# Side-chain changes at the interface between a nanobody and a BON domain-containing protein

Target, a BON domain-containing protein from an Armatimonadota bacterium (possibly a single domain of it): MVGGTAMAAEDKEIMRLVHREFAKRPIEASRLAVYASRGVVYLHGQISILRGHDINLKEELETVITILKQRTGIRDVINQVTLR

Starting nanobody (VHH): QVQLQESGGGLVQAGDSLRLSCTTSGSTSSINTVGWFRQAPGEEREFGASINRDGSTNYADSVKGRFTISRDNAKNTVYLQMNSLKAEDTAVYYCAATTLSFGRGGLFFEYWGQGTQVTVSS

Folding the sequences together gives this model.
């Protein structure tokens, strides 16, 4: 195929679920980069603790990944995020 | 829908510069962010850089200072200027785009180009 491939409707819904899980937490995610393909979620980029909060960022990310792996339609989550 | 076409790849020598282009078509006014990823043989696809609608940019540490992302809206084209190329920059380079806007909630890449090969020889 020339010109690229559009994301499937299921992958768009997965992307919204990922967004909602991060949004529940005091995580600065403006530099988080995400895509989904065939039910696998790929996390890239960077996250940090939202200004004014004190959390264990590594544990929060691990919790998000665990929740996502249990969701309908998500087969796996590949974590390549840098914690800042 | 949005289509993306990369161009500008090729064979260069270490230390050279190369500019990649990503031309967008279709519903281009709905694009919020364009980014570049790369994938070396046997490795996972790696984020490189992105440029948002407001012109702000984001770079992976591995390319910061050497790569510059920029945009020409009149041509619906995003560029990746790659300077001081090294053998480890050898990869297929993909451009990707999102029309979803989550503000501070991250970049969620929906549309992908086919990739362009960049090979850096010593």
């Amino acid at each position: 195929m020339v010109g690229g491939t559009a994301m499937a409707a299921e992958d768009k819904e997965i992307m919204r679920l990922v967004h909602r899980e991060f949004a529940k937490r005091p995580i600065e995610a403006s530099r988080l980069a995400v895509y989904a393909s065939r039910g696998v979620v790929y996390l890239h980029g960077q996250i940090s603790i939202l200004r004014g909060h004190d959390i264990n960022l590594k544990e929060e990310l691990e919790t998000v990944i665990t929740i996502l792996k249990q969701r309908t339609g998500i087969r796996d989550v590949i974590n390549q995020v840098t914690l800042r | 829908q949005v289509q993306l076409q990369e161009s500008g790849g090729g064979l260069v020598q270490a230390g050279d510069s190369l500019r990649l282009s990503c031309t967008t078509s279709g519903s281009t006014s709905s694009i919020n962010t364009v980014g570049w990823f790369r994938q070396a043989p046997g490795e996972e696809r790696e984020f490189g850089a992105s440029i948002n609608r407001d012109g702000s940019t984001n770079y992976a540490d591995s390319v910061k200072g050497r790569f510059t992302i920029s945009r020409d809206n009149a041509k619906n084209t995003v560029y990746l200027q790659m300077n001081s190329l090294k053998a480890e920059d050898t990869a297929v380079y993909y451009c990707a785009a999102t029309t979803l806007s989550f503000g501070r909630g991250g970049l969620f890449f929906e549309y992908w180009g086919q990739g362009t090969q960049v090979t850096v020889s010593s």

## The site

Residues are numbered sequentially along each chain, without an antibody numbering scheme. All structures here are computer models, and every effect on binding is predicted from them rather than measured.

The site comprises a target helix bearing K12, M15, R16, V18, H19 and F22, a loop containing A29 to R31, and neighbouring strands. In the starting design, the binder's CDR3 forms backbone hydrogen bonds with target A29, S30, L32, V34 and M7, and rests aromatic side chains against the helix. Binder framework residues F37, F47 and W112 cover the strand surface around target Y35 and H44, while binder D61 forms a salt bridge with target R84. Each candidate is made from the best design so far and compared with it.

## CDR3 beside the target helix and loop

Our model suggests that G105H, in CDR3, enhances recognition of the target. The glycine only grazes target H19, A29 and L32, whereas the histidine hydrogen-bonds to H19 and lies against both H19 and A23. This new attachment to the helix appears to outweigh the loss of a salt bridge between binder E110 and target K12. G105H is carried forward.

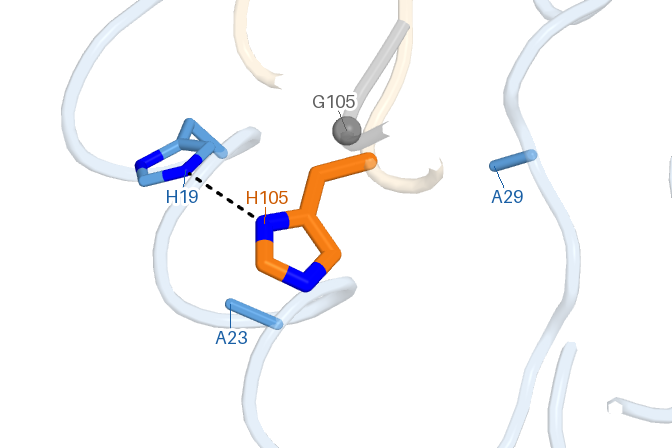
G105H near target H19, A23 and A29, with the old side chain in gray, the new one in orange and target residues in blue. Here and below, any dashes link polar atoms that lie close in one sampled model; the text follows the consensus of the predictions, so the two can differ.

The F108I variant should bind the target far less tightly than the best design so far. In CDR3, F108 sits among target M15, V18 and H19 of the helix and V34 of the adjacent strand. With isoleucine, the complex cannot be modelled reliably. A shorter, branched side chain probably cannot span these surfaces as the flat ring does, and F108 is kept.

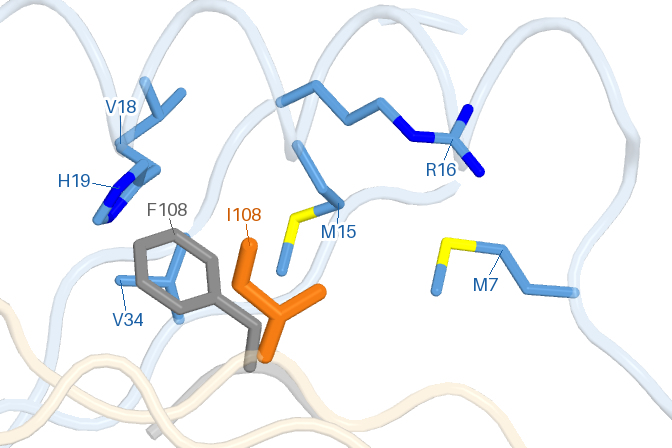
F108I with target M7, M15, R16, V18, H19 and V34.

Versus the best design so far, the candidate combining N58L in CDR2 with R104K in CDR3 is predicted to bind worse. Binder R104 hydrogen-bonds to the backbone of target R25 and I27, touches L50, and pairs its own backbone with A29 and S30. Lysine retains only the bond to S30, while L58 makes fuller contact with target R31 than the asparagine does. Losing arginine's branched hydrogen-bonding group is a plausible cause, but the two changes are not separated, and neither is kept.

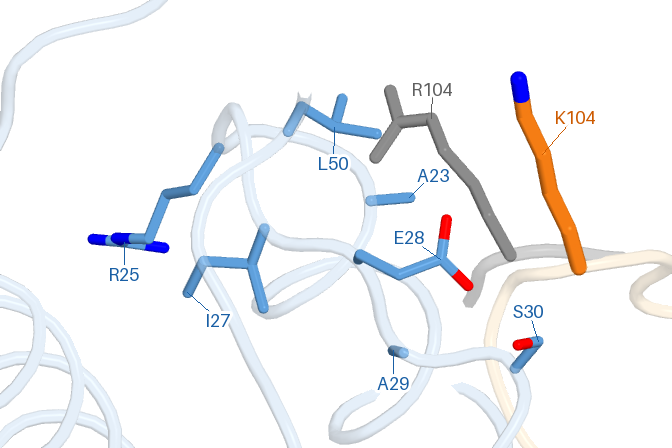
R104K with target A23, R25, I27, A29, S30 and L50.

For H105I, predicted binding to the target is lower. The isoleucine side chain cannot reproduce the histidine's hydrogen bond to target H19, and its shape may fit less well against H19 and A23. The variant has no dependable modelled arrangement in which to check this, and the histidine stays.

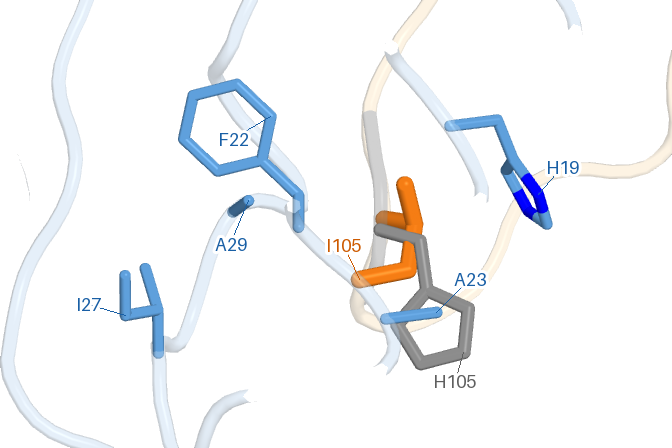
H105I with target H19, F22, A23, I27 and A29.

The candidate carrying F102N and H105V is set against the best design so far, and its computed binding is inferior. Both original CDR3 rings lie against target H19, and both give way to smaller side chains. That could leave this part of the helix poorly covered, although the variant's placement is too uncertain to show new contacts or to assign the loss to either change. Both are discarded.

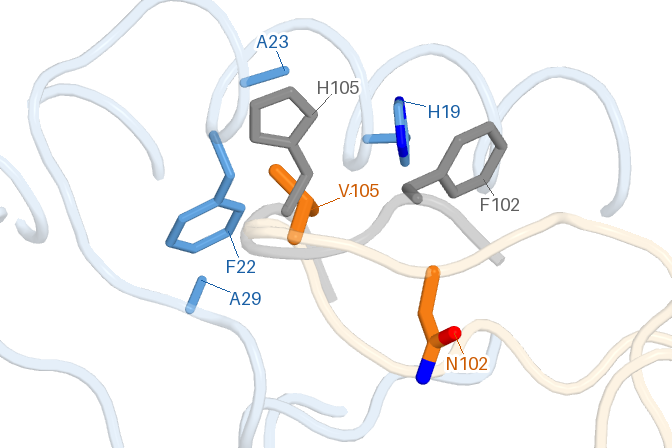
H105V and F102N with target H19, F22, A23 and A29.

Together, T57N and H105N are predicted to be detrimental to binding. Position 57, in CDR2, makes no consistent target contact with either side chain. Binder N105 still touches target H19 and A23 but, although polar, does not form the hydrogen bond to H19. This points tentatively to position 105, though an indirect effect of T57N is not excluded. The design with G105H alone remains the best so far.

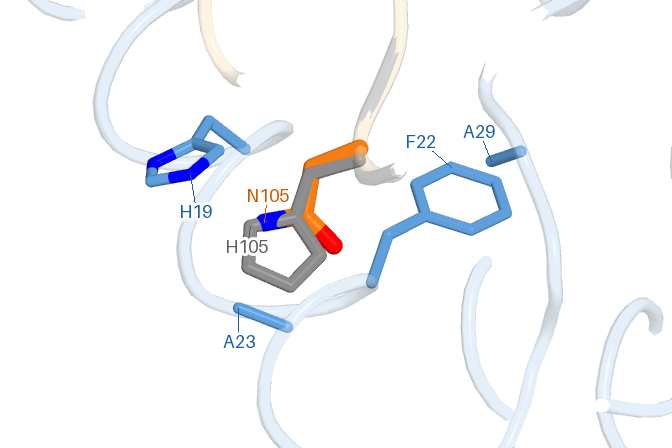
H105N with target H19, F22, A23 and A29.

## CDR3 between the helix and the strands

Our model suggests that G106I with E110D, both in CDR3, greatly enhances recognition of the target. G106 offers only a backbone hydrogen bond to target A29. Isoleucine trades this for side-chain contact with F22, A29, L32 and V34, a hydrophobic patch between helix and strand. Binder D110 keeps the backbone bond to target M7 and also rests against that residue.

Elsewhere, binder F102 gains contact with target M15 and R16, and binder N58 hydrogen-bonds to target Q46, while binder R104 lets go of target I27, A29 and L50. Burial of the hydrophobic patch is the likeliest source of the gain, but neither change is tested alone. Both are carried forward.

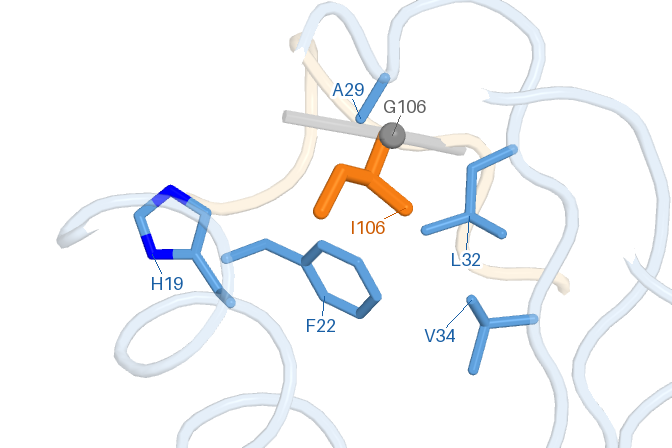
G106I with target H19, F22, A29, L32 and V34.

The I106F variant should bind the target much less tightly than the best design so far. Phenylalanine is also hydrophobic, yet the model can no longer place the binder with confidence. The space that isoleucine occupies among target F22, A29, L32 and V34 may be too small or the wrong shape for a rigid ring. I106 is retained.

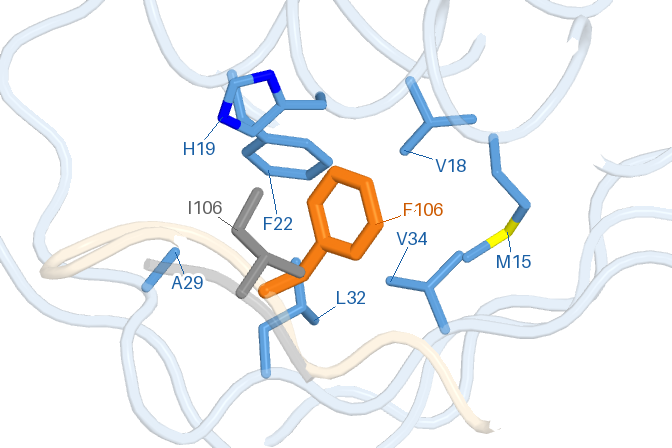
I106F with target M15, V18, H19, F22, A29, L32 and V34.

Versus the best design so far, R104G is predicted to bind better. The arginine by now has no consistent target contact, and the glycine only brushes target H19. Binder H105 comes to rest against target S30 in place of a backbone bond to it, and the contacts of binder N58 with target Q46 and binder L107 with target L32 loosen. These shifts do not clearly explain the gain, but glycine may let the loop turn more easily once the arginine is idle. R104G is carried forward.

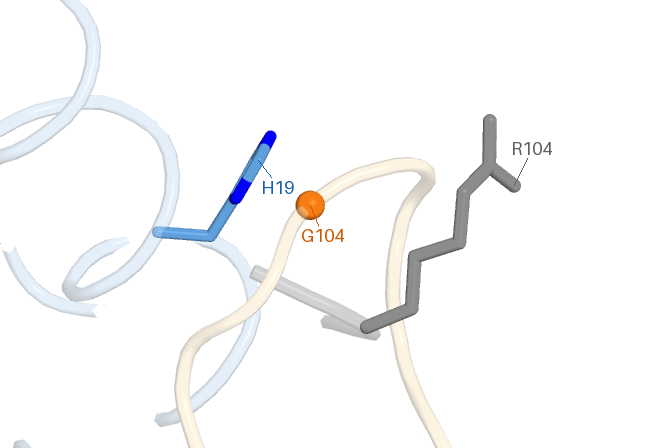
R104G with target H19.

## The flanks and tip of CDR3

For Y111W, expected binding to the target is much lower. Binder Y111 lies against target A6, between D110 and W112, whose backbones bond to target M7 and T5. The tryptophan variant yields no reliable complex. Its larger ring system may disturb this close pairing of the chains, and the tyrosine is kept.

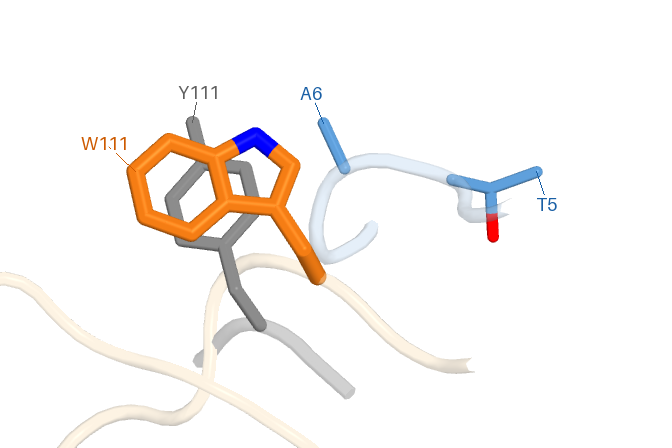
Y111W with target T5 and A6.

The S101N variant is set against the best design so far, and its predicted binding is essentially indistinguishable. Serine and asparagine both make only glancing contact with target H19, consistent with a peripheral position that accepts either small polar residue. The change is not adopted.

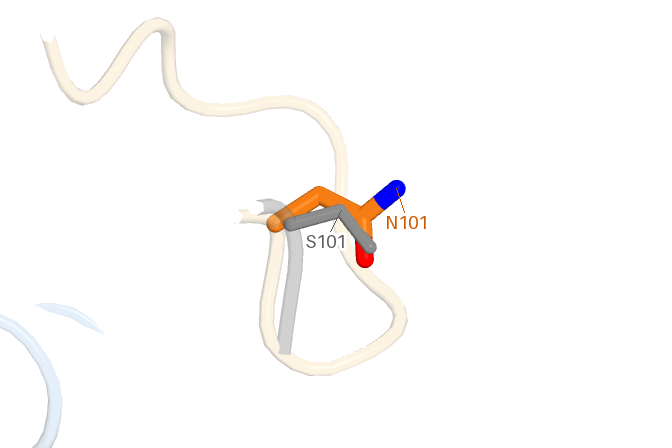
S101N, with no target residue close enough to be drawn.

In the model, G104R with H105R is strongly detrimental to binding. The restored R104 finds no stable partner, and R105 forms a backbone hydrogen bond with target S30 where the histidine lay against it. Binder L100 also loses contact with target K12. Reversing the favorable R104G probably contributes, and added positive charge may suit this arginine-rich target poorly, but the share due to H105R is unknown. Neither change is kept.

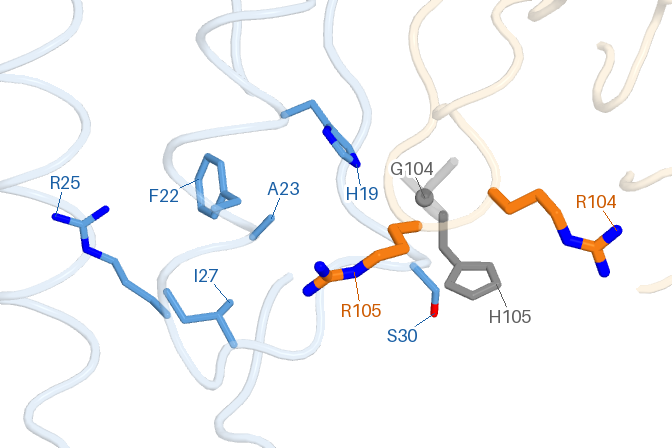
G104R and H105R with target H19, F22, A23, R25, I27 and S30.

Our model suggests that F102L severely hinders recognition of the target. Like the phenylalanine, leucine touches target M15, R16 and H19 and keeps a backbone hydrogen bond to H19. Binder L100 and W112 even gain contacts with target M15 and M1, respectively, so the contacts do not account for the loss. An aromatic face may suit methionine, arginine and histidine better than an aliphatic group does. F102 stays.

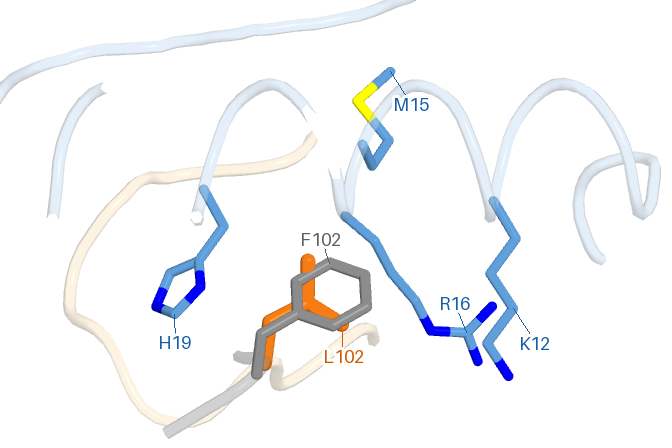
F102L with target K12, M15, R16 and H19.

The variant with T28I and L107D should bind the target far less tightly than the best design so far. T28, in CDR1, has no regular target contact, whereas binder L107 lies against target A33 and forms backbone hydrogen bonds with L32 and V34. The variant cannot be positioned reliably. A charge beside this nonpolar stretch of strand is the more probable cause, although it is not tested separately. Both changes are dropped.

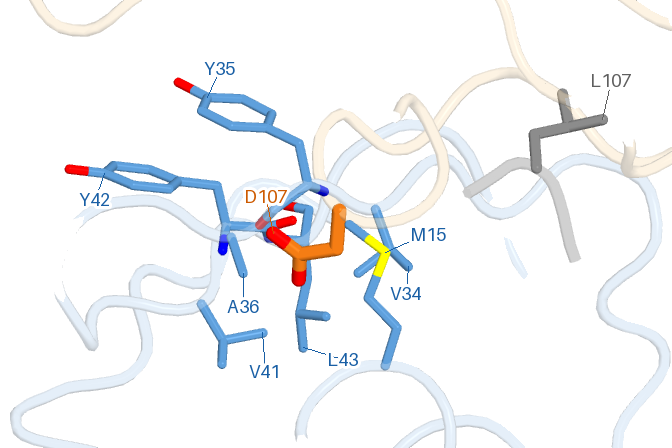
L107D laid onto the earlier design's pose, with target M15, V34, Y35, A36, V41, Y42 and L43.

Versus the best design so far, L100P is predicted to bind much worse. Binder L100 rests against target K12, and with proline no trustworthy arrangement emerges. Proline shortens the side chain, removes the backbone NH and restricts the chain's angles, so it may distort CDR3 as well as forfeit that contact. The leucine is retained.

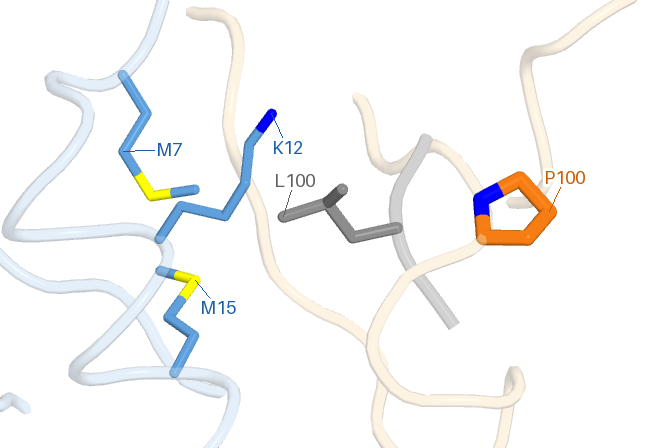
L100P laid onto the earlier design's pose, with target M7, K12 and M15.

For H105F, computed binding to the target is far lower. In the best design so far, the histidine's steady contact is with target S30. Phenylalanine reaches H19, F22, A23 and A29 and forms a backbone bond with S30, so this broader contact leaves the loss unexplained. The position may favor a compact, polar ring, and the change is rejected.

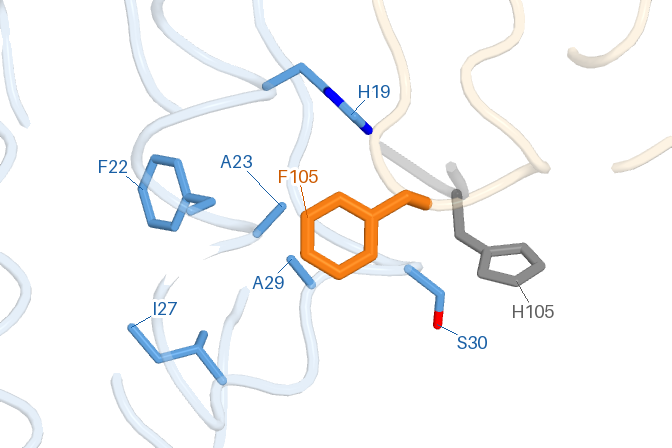
H105F with target H19, F22, A23, I27, A29 and S30.

H105I, now made alongside G104, I106 and D110, is set against the best design so far, and its predicted binding is greatly inferior. Isoleucine touches target H19 and A23 and bonds to S30 through its backbone. Its neighbour I106 gains target V18 but loses A29, while binder F37 and L100 lose target H44 and K12, respectively. The change appears to shift the binder across the site, and H105 is kept.

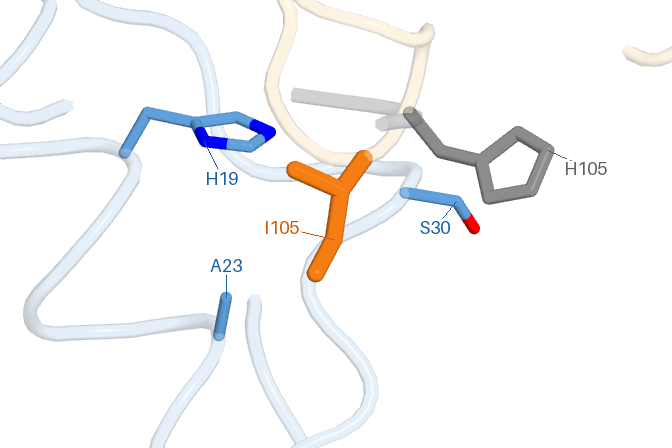
H105I with target H19, A23 and S30.

## The resulting complex

The best design overall carries R104G, G105H, G106I and E110D, all in CDR3. It is predicted to bind far better than the starting nanobody, and its interface is modelled with confidence.

Final sequence: QVQLQESGGGLVQAGDSLRLSCTTSGSTSSINTVGWFRQAPGEEREFGASINRDGSTNYADSVKGRFTISRDNAKNTVYLQMNSLKAEDTAVYYCAATTLSFGGHILFFDYWGQGTQVTVSS

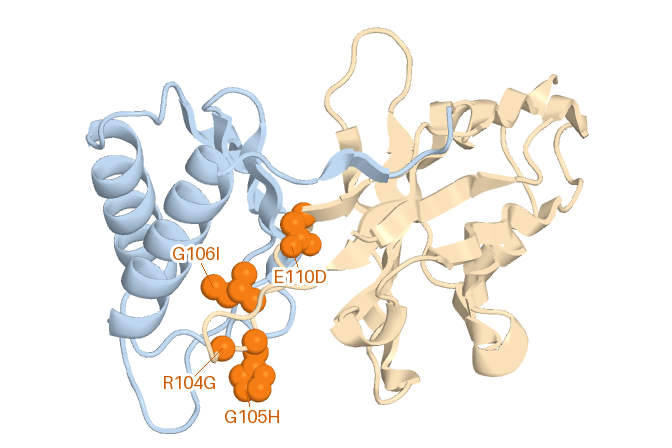
The whole final complex, with the target in pale blue, the binder in pale orange and the side chains that differ from the start as orange spheres.

## What the target wants from a binder

The predictions favor a CDR3 that pairs its backbone with the target's strands while filling the space beside the helix. Binder L107 and F109 bond to the strand at target L32 and V34, and binder D110 and W112 to target M7 and T5. Phenylalanine is preferred at binder positions 102 and 108, around target M15 and H19. Isoleucine suits position 106, against target F22, A29, L32 and V34, though its gain is seen only together with E110D.

Histidine is favored over every alternative tried at 105, and glycine over arginine at 104 once I106 and D110 are present. L100, L107 and Y111 are best retained, while position 101 accepts serine or asparagine. The framework contacts with target Y35, H44 and R84 are present in the final design but are not probed.

The predictions argue against aliphatic replacements for the rings at 102 and 108, larger rings at 106 and 111, proline at 100, purely hydrophobic residues at 105 and, less certainly, a negative charge at 107. At this site, the shape and chemistry of a side chain appear to matter more than how many target residues it touches.